The starting design is a 93-residue helical minibinder that lies against a mostly helical face of its target, a 5'-deoxynucleotidase from a Desulfurococcaceae archaeon.

Starting design: HKLTKKEREAEAKKKREAQYRLVAFLAEFLIRLLLGKPKSERERRRARRLARRFRRAARRLIRRARRASRPVTSQEDYDLLERIRRAIQRIQS

Target: MLEVKYELAMRVKNIARAGWMMRGVPPSESETVAAHSYEVAVLALILGGKLRVSGFPVDVEKVLKLALLHDIAESITGDIVKAIKERIPDTVTIELEALRELGMEEYAGLLEELGSGRSVEAYLVEVCDNLATLLQAIRYVNRGYTQVLELAESVRRRLEMLLRSGPLPEEALAILRRTVSDLLVSGEV

Binder helix 1 supplies most of the interface. Its L22, F25, L26, F29, L30 and L33 cover a largely nonpolar stretch of the target that includes L134, I138, V141, L159, L163 and L184, while its R32 forms a salt bridge with target E160. Helix 3 rests against target V185 and pairs its R85 with target D182.

All the structures and binding effects described here come from a predictive model, and none from laboratory measurement. Each variant makes one change in the binder and is compared with the parent sequence, the best design up to that point.

## Variant 1: L33Y

With L33Y, computed binding goes down sharply. The parent's leucine sits among target L163, R177 and V180, whereas the tyrosine variant cannot be placed reliably on the target. A long, rigid ring with a polar tip probably fits poorly in a space that suits an aliphatic side chain.

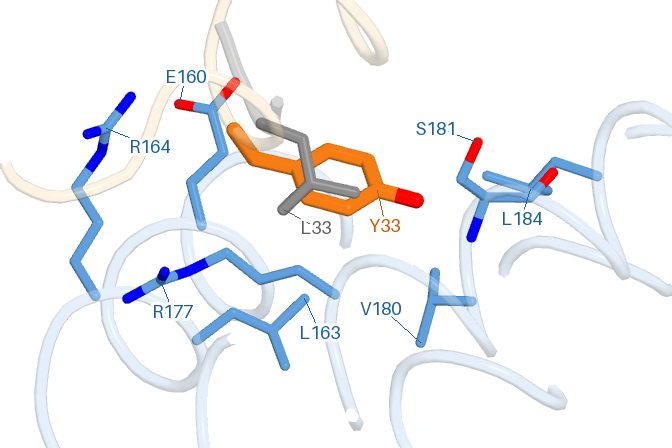
L33Y near target L163, R177 and V180, with the old side chain in gray, the new one in orange and target residues in blue. Each close-up shows one of several predicted models, with close polar atoms joined by dashes; the text goes by what most predictions agree on, which may be fewer bonds.

## Variant 2: F29I

The F29I variant is predicted to bind worse. Phenylalanine spans target L134, R156, L159 and L184, and with isoleucine the binding mode becomes uncertain. Both residues are hydrophobic, which suggests that the reach and flat shape of the ring matter too.

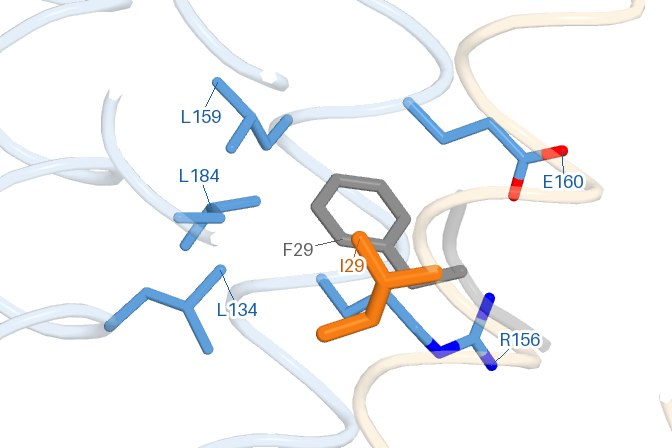
F29I among target L134, R156, L159 and L184.

## Variant 3: L22V

L22V leaves predicted binding essentially unchanged. The shorter valine keeps target V141 but loses I138. Meanwhile, binder A18 reaches target V141 and binder L26 reaches target L184, so the neighbors may make up the loss. The parent sequence keeps its leucine.

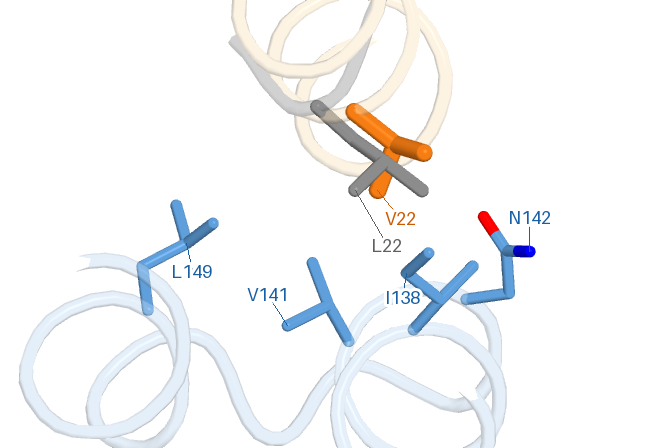
L22V beside target I138, V141 and L149.

## Variant 4: L30A

The modelled interaction gets weaker with L30A. Leucine lies against target S181 and V185, and the model finds no dependable placement for the alanine variant. A lone methyl group plausibly gives up those contacts while offering nothing in their place.

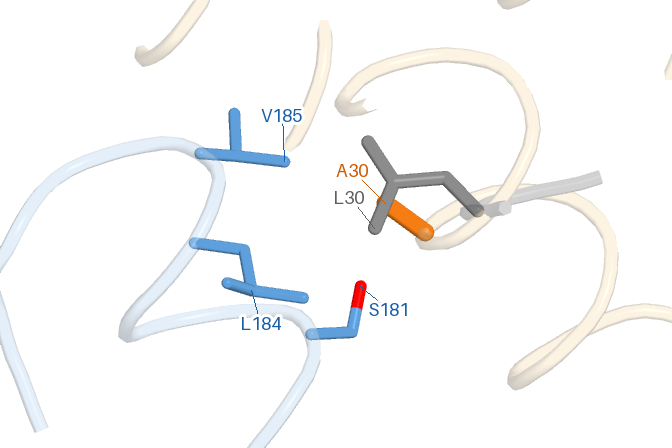
L30A facing target S181, L184 and V185.

## Variant 5: F25R

F25R makes the design less likely to bind, by the model. The original ring touches target L134, A152, E153 and R156, while the variant's contacts cannot be assigned with confidence. Arginine could in principle pair with E153, but placing its charge near R156 and partly nonpolar surface may cost more.

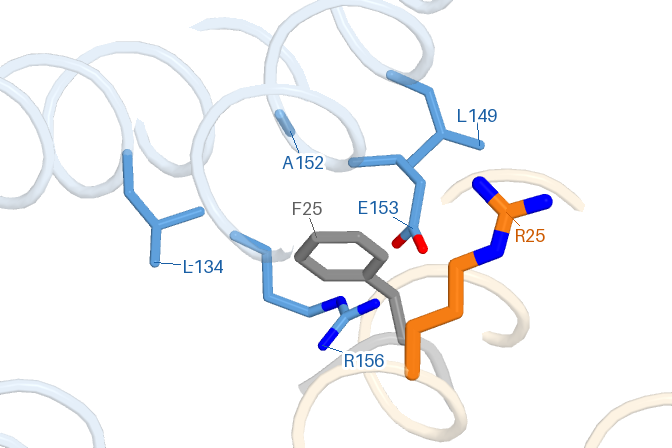
F25R with target L134, A152, E153 and R156.

## Variant 6: F25M

Predicted binding is improved by F25M. Methionine keeps target A152 and R156 while giving up the ring's contacts with L134 and E153. Elsewhere on helix 1, R21 gains a salt bridge to target E153, L22 meets target L149, and K15 meets target G144. A slimmer, flexible, still nonpolar side chain may let the helix settle more favorably. This variant becomes the parent sequence.

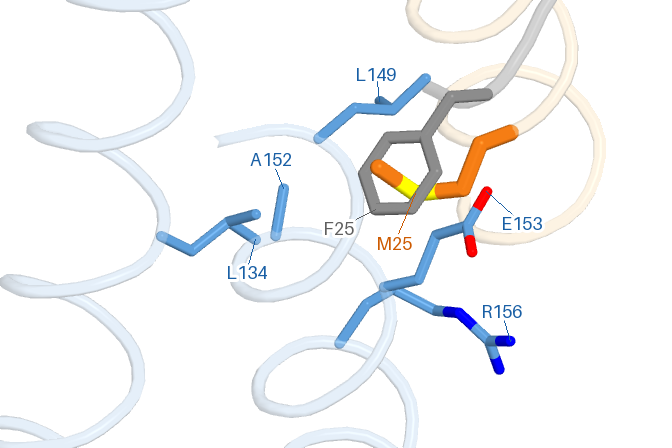
F25M with target L149, A152, E153 and R156.

## Variant 7: G36M

G36M greatly reduces predicted binding. The glycine, in a binder loop, only grazes target R164, and with methionine there is no trustworthy arrangement of the complex. So slight a contact does not explain the loss, but the loop may need glycine's small size or backbone freedom.

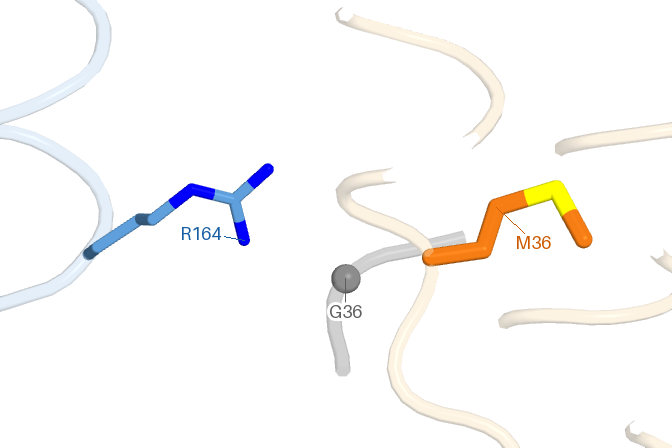
G36M near target R164, with the variant laid onto the parent's pose.

## Variant 8: Q92N

Computed binding stays about level with Q92N. Neither amide holds a steady contact with the target from this helix 3 position, so shortening the side chain appears to matter little. Binder L33 loses touch with target V180 at no evident cost. The change is not carried forward.

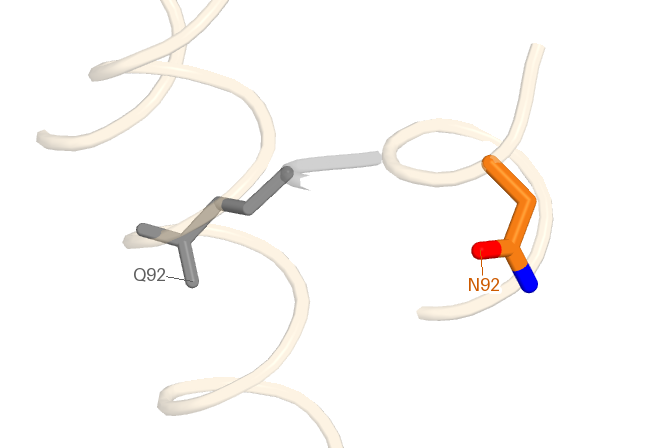
Q92N, with the parent binder laid onto the variant's pose and no target residue close enough to draw.

## Variant 9: F29E

The F29E variant is predicted to bind far worse. In the parent, the ring contacts target L134, R156, L159, E160 and L184; with glutamate, the model cannot settle on a bound position. A likely reason is that a carboxylate removes hydrophobic coverage and brings negative charge among leucines and close to E160.

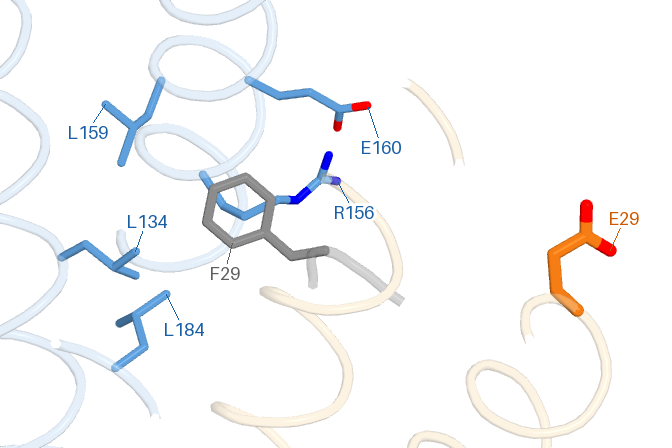
F29E laid onto the parent's pose, among target L134, R156, L159, E160 and L184.

## Variant 10: I88V

I88V makes no appreciable difference to predicted binding. Neither residue engages the target consistently, which fits the tolerance of a smaller side chain. Binder K15 gains target T146 and binder R21 loses its salt bridge to target E153, with little net effect. The parent sequence stands.

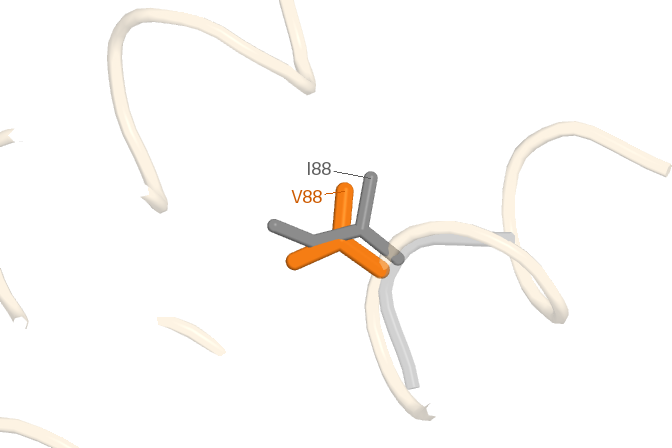
I88V, with no target residue near enough to be shown.

## Variant 11: L30N

With L30N, the modelled interaction is about as strong as before. Asparagine loses leucine's contact with target V185 but stays against S181 and forms a hydrogen bond to it, and binder L33 also reaches that serine. Unlike alanine, asparagine seems to replace what it gives up. Leucine is retained.

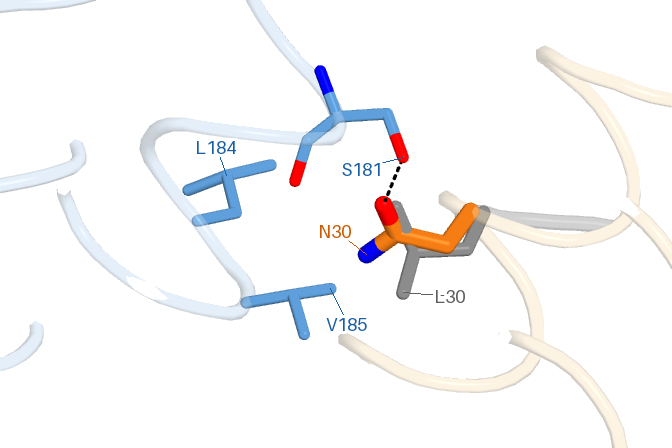
L30N facing target S181, L184 and V185.

## Variant 12: L33D

L33D makes the design much less likely to bind, by the model. Leucine nestles against target L163, R177 and V180, with a backbone hydrogen bond to R177, whereas aspartate merely brushes R177. The binder shifts, and its Y78 and R85 leave target V185. New contacts, including a salt bridge from binder R46 to target D182, do not compensate. Together with L33Y, this suggests a site selective for both shape and nonpolar character.

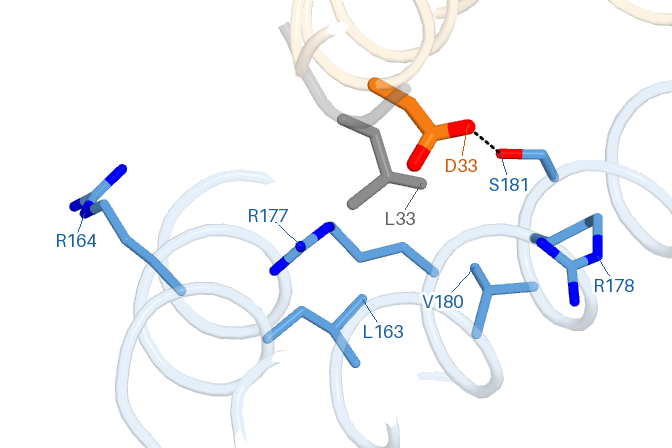
L33D near target L163, R177, V180 and S181.

## Variant 13: A18M

Computed binding goes down with A18M. Methionine touches target T146, just as alanine does, and finds no new partner, while binder K15 loses target G144. The extra bulk may hold this part of helix 1 away from the target, although the contacts alone leave the cause unclear.

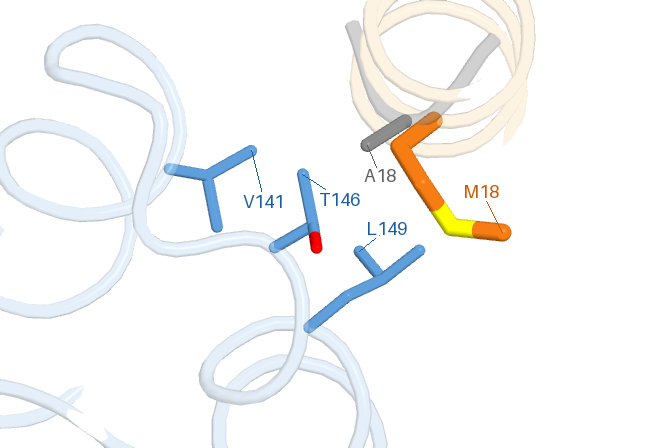
A18M beside target V141, T146 and L149.

## Variant 14: R21K

The R21K variant is predicted to bind about as well as its parent. Lysine preserves the contact with target L149 but not the salt bridge to E153. As with I88V, that bridge looks dispensable, so it is unlikely to be the whole explanation for the gain from F25M. Arginine stays.

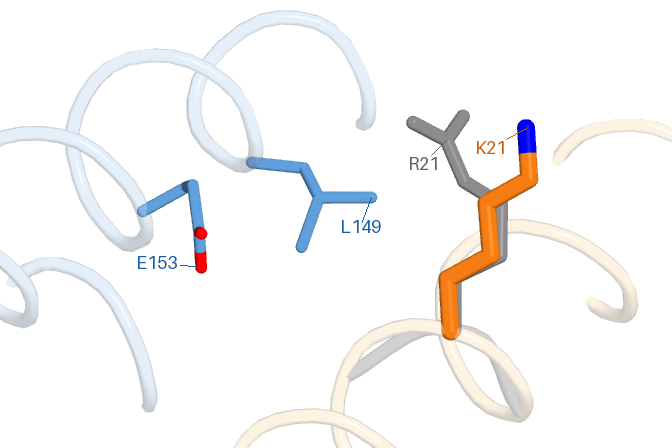
R21K next to target L149 and E153.

## Variant 15: M25E

The modelled interaction gets much weaker with M25E. Methionine rests on target A152 and R156, but the glutamate variant has no well-defined place on the target. Charges of both signs have now fared poorly here, probably because they are costly to bury, and target E153 may also repel glutamate.

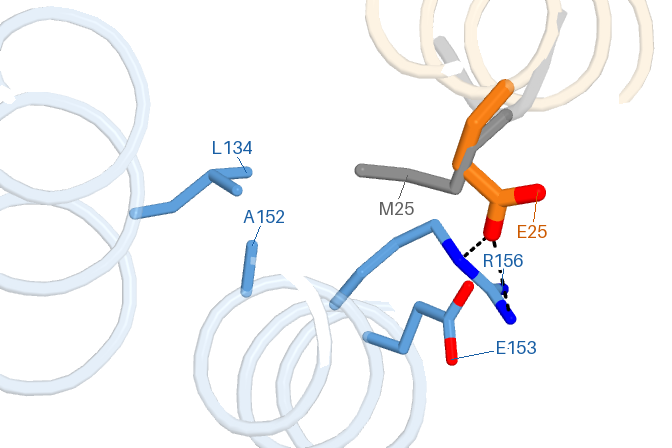
M25E with target L134, A152, E153 and R156.

## Variant 16: D77R

With D77R, computed binding goes up sharply. Aspartate scarcely reaches target N142, whereas arginine forms a hydrogen bond to it and lies along target E188 in a salt bridge. Greater length and a positive charge appear to give helix 3 a new anchor.

Helix 1 adjusts as well. Its Q19 forms a hydrogen bond to the backbone of target V141, and its L26 and F29 gain target L184 and V180, respectively, while its K15, L30 and L33 lose target G144, V185 and V180. This variant, which also carries F25M, becomes the parent sequence.

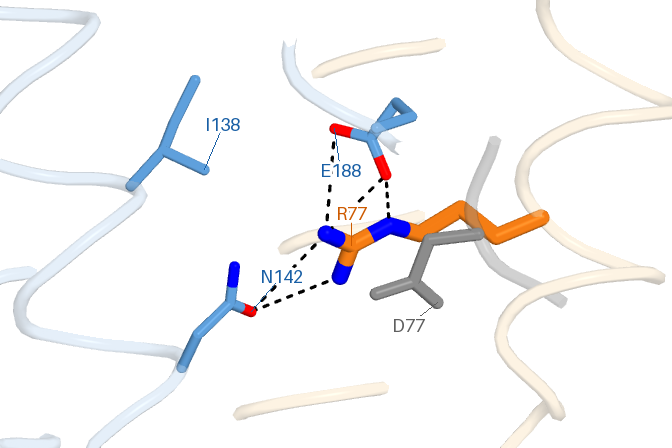
D77R with target I138, N142 and E188.

## Variant 17: L35Y

Predicted binding is about the same with L35Y. Both side chains only skim target R164, so the ring adds little. Nearby, binder G36 loses a backbone hydrogen bond to target R164, binder K37 gains one to target E170, and binder R32 approaches the like-charged target R156. The change is not adopted.

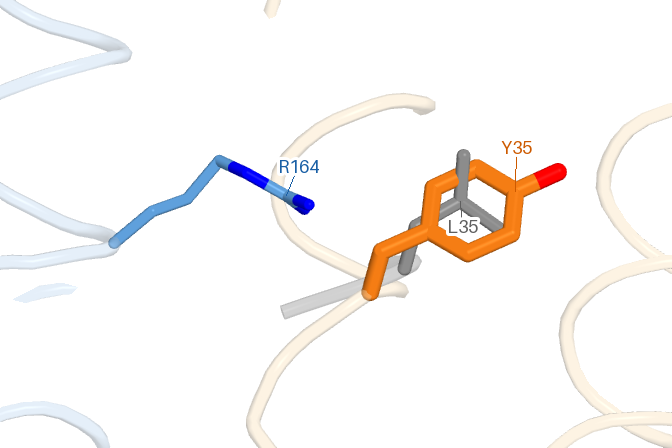
L35Y beside target R164.

## Variant 18: Q89A

Q89A leaves the design about as likely to bind, by the model. Glutamine lies against target R178 and forms hydrogen bonds to its backbone and to target D182. Alanine keeps only a glancing contact with R178, and binder M25 loses target A152. These hydrogen bonds may be worth little more than the bonds to water they replace. The parent sequence is kept.

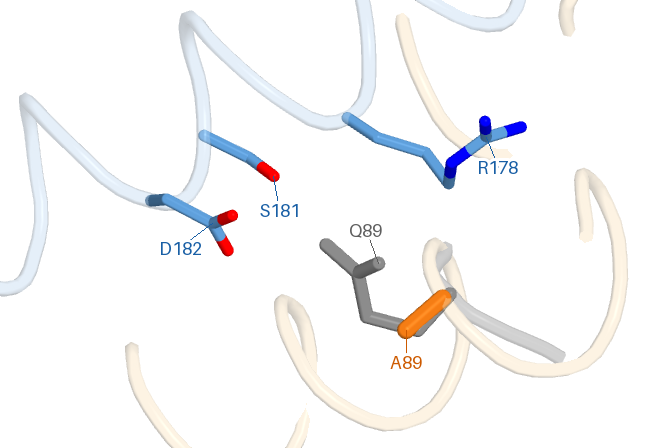
Q89A near target R178, S181 and D182.

## The final design and what the target favors

The best design overall is F25M/D77R, which is predicted to bind far better than the starting design and has a confidently modelled interface.

Final design: HKLTKKEREAEAKKKREAQYRLVAMLAEFLIRLLLGKPKSERERRRARRLARRFRRAARRLIRRARRASRPVTSQERYDLLERIRRAIQRIQS

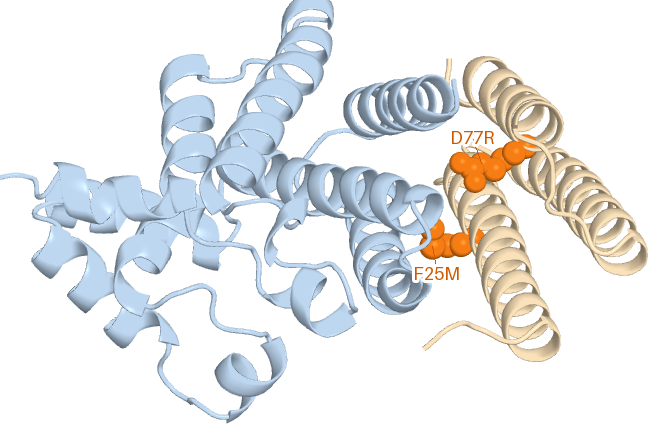
The whole final complex, with the target in pale blue, the binder in pale orange and the side chains changed by F25M/D77R as orange spheres.

The predictions favor a nonpolar core on binder helix 1, with side chains matched to the target in shape. Of the residues tried, phenylalanine does best at 29, across target L134, L159 and L184; leucine at 33, against target L163 and R177; and flexible methionine at 25, over target A152 and R156. On helix 3, they favor a long, positive side chain at 77, where arginine reaches both target N142 and E188.

Small residues are preferred at binder positions 18 and 36. Position 30 accepts either leucine or an asparagine that bonds to target S181, and the changes tried at 21, 22, 35, 88, 89 and 92 make little difference, even where a salt bridge or hydrogen bond disappears. For predicted binding, the things to avoid are charge of either sign at 25, acidic residues at 29 or 33, isoleucine at 29, tyrosine at 33, alanine at 30, and the bulk of methionine at 18 or 36.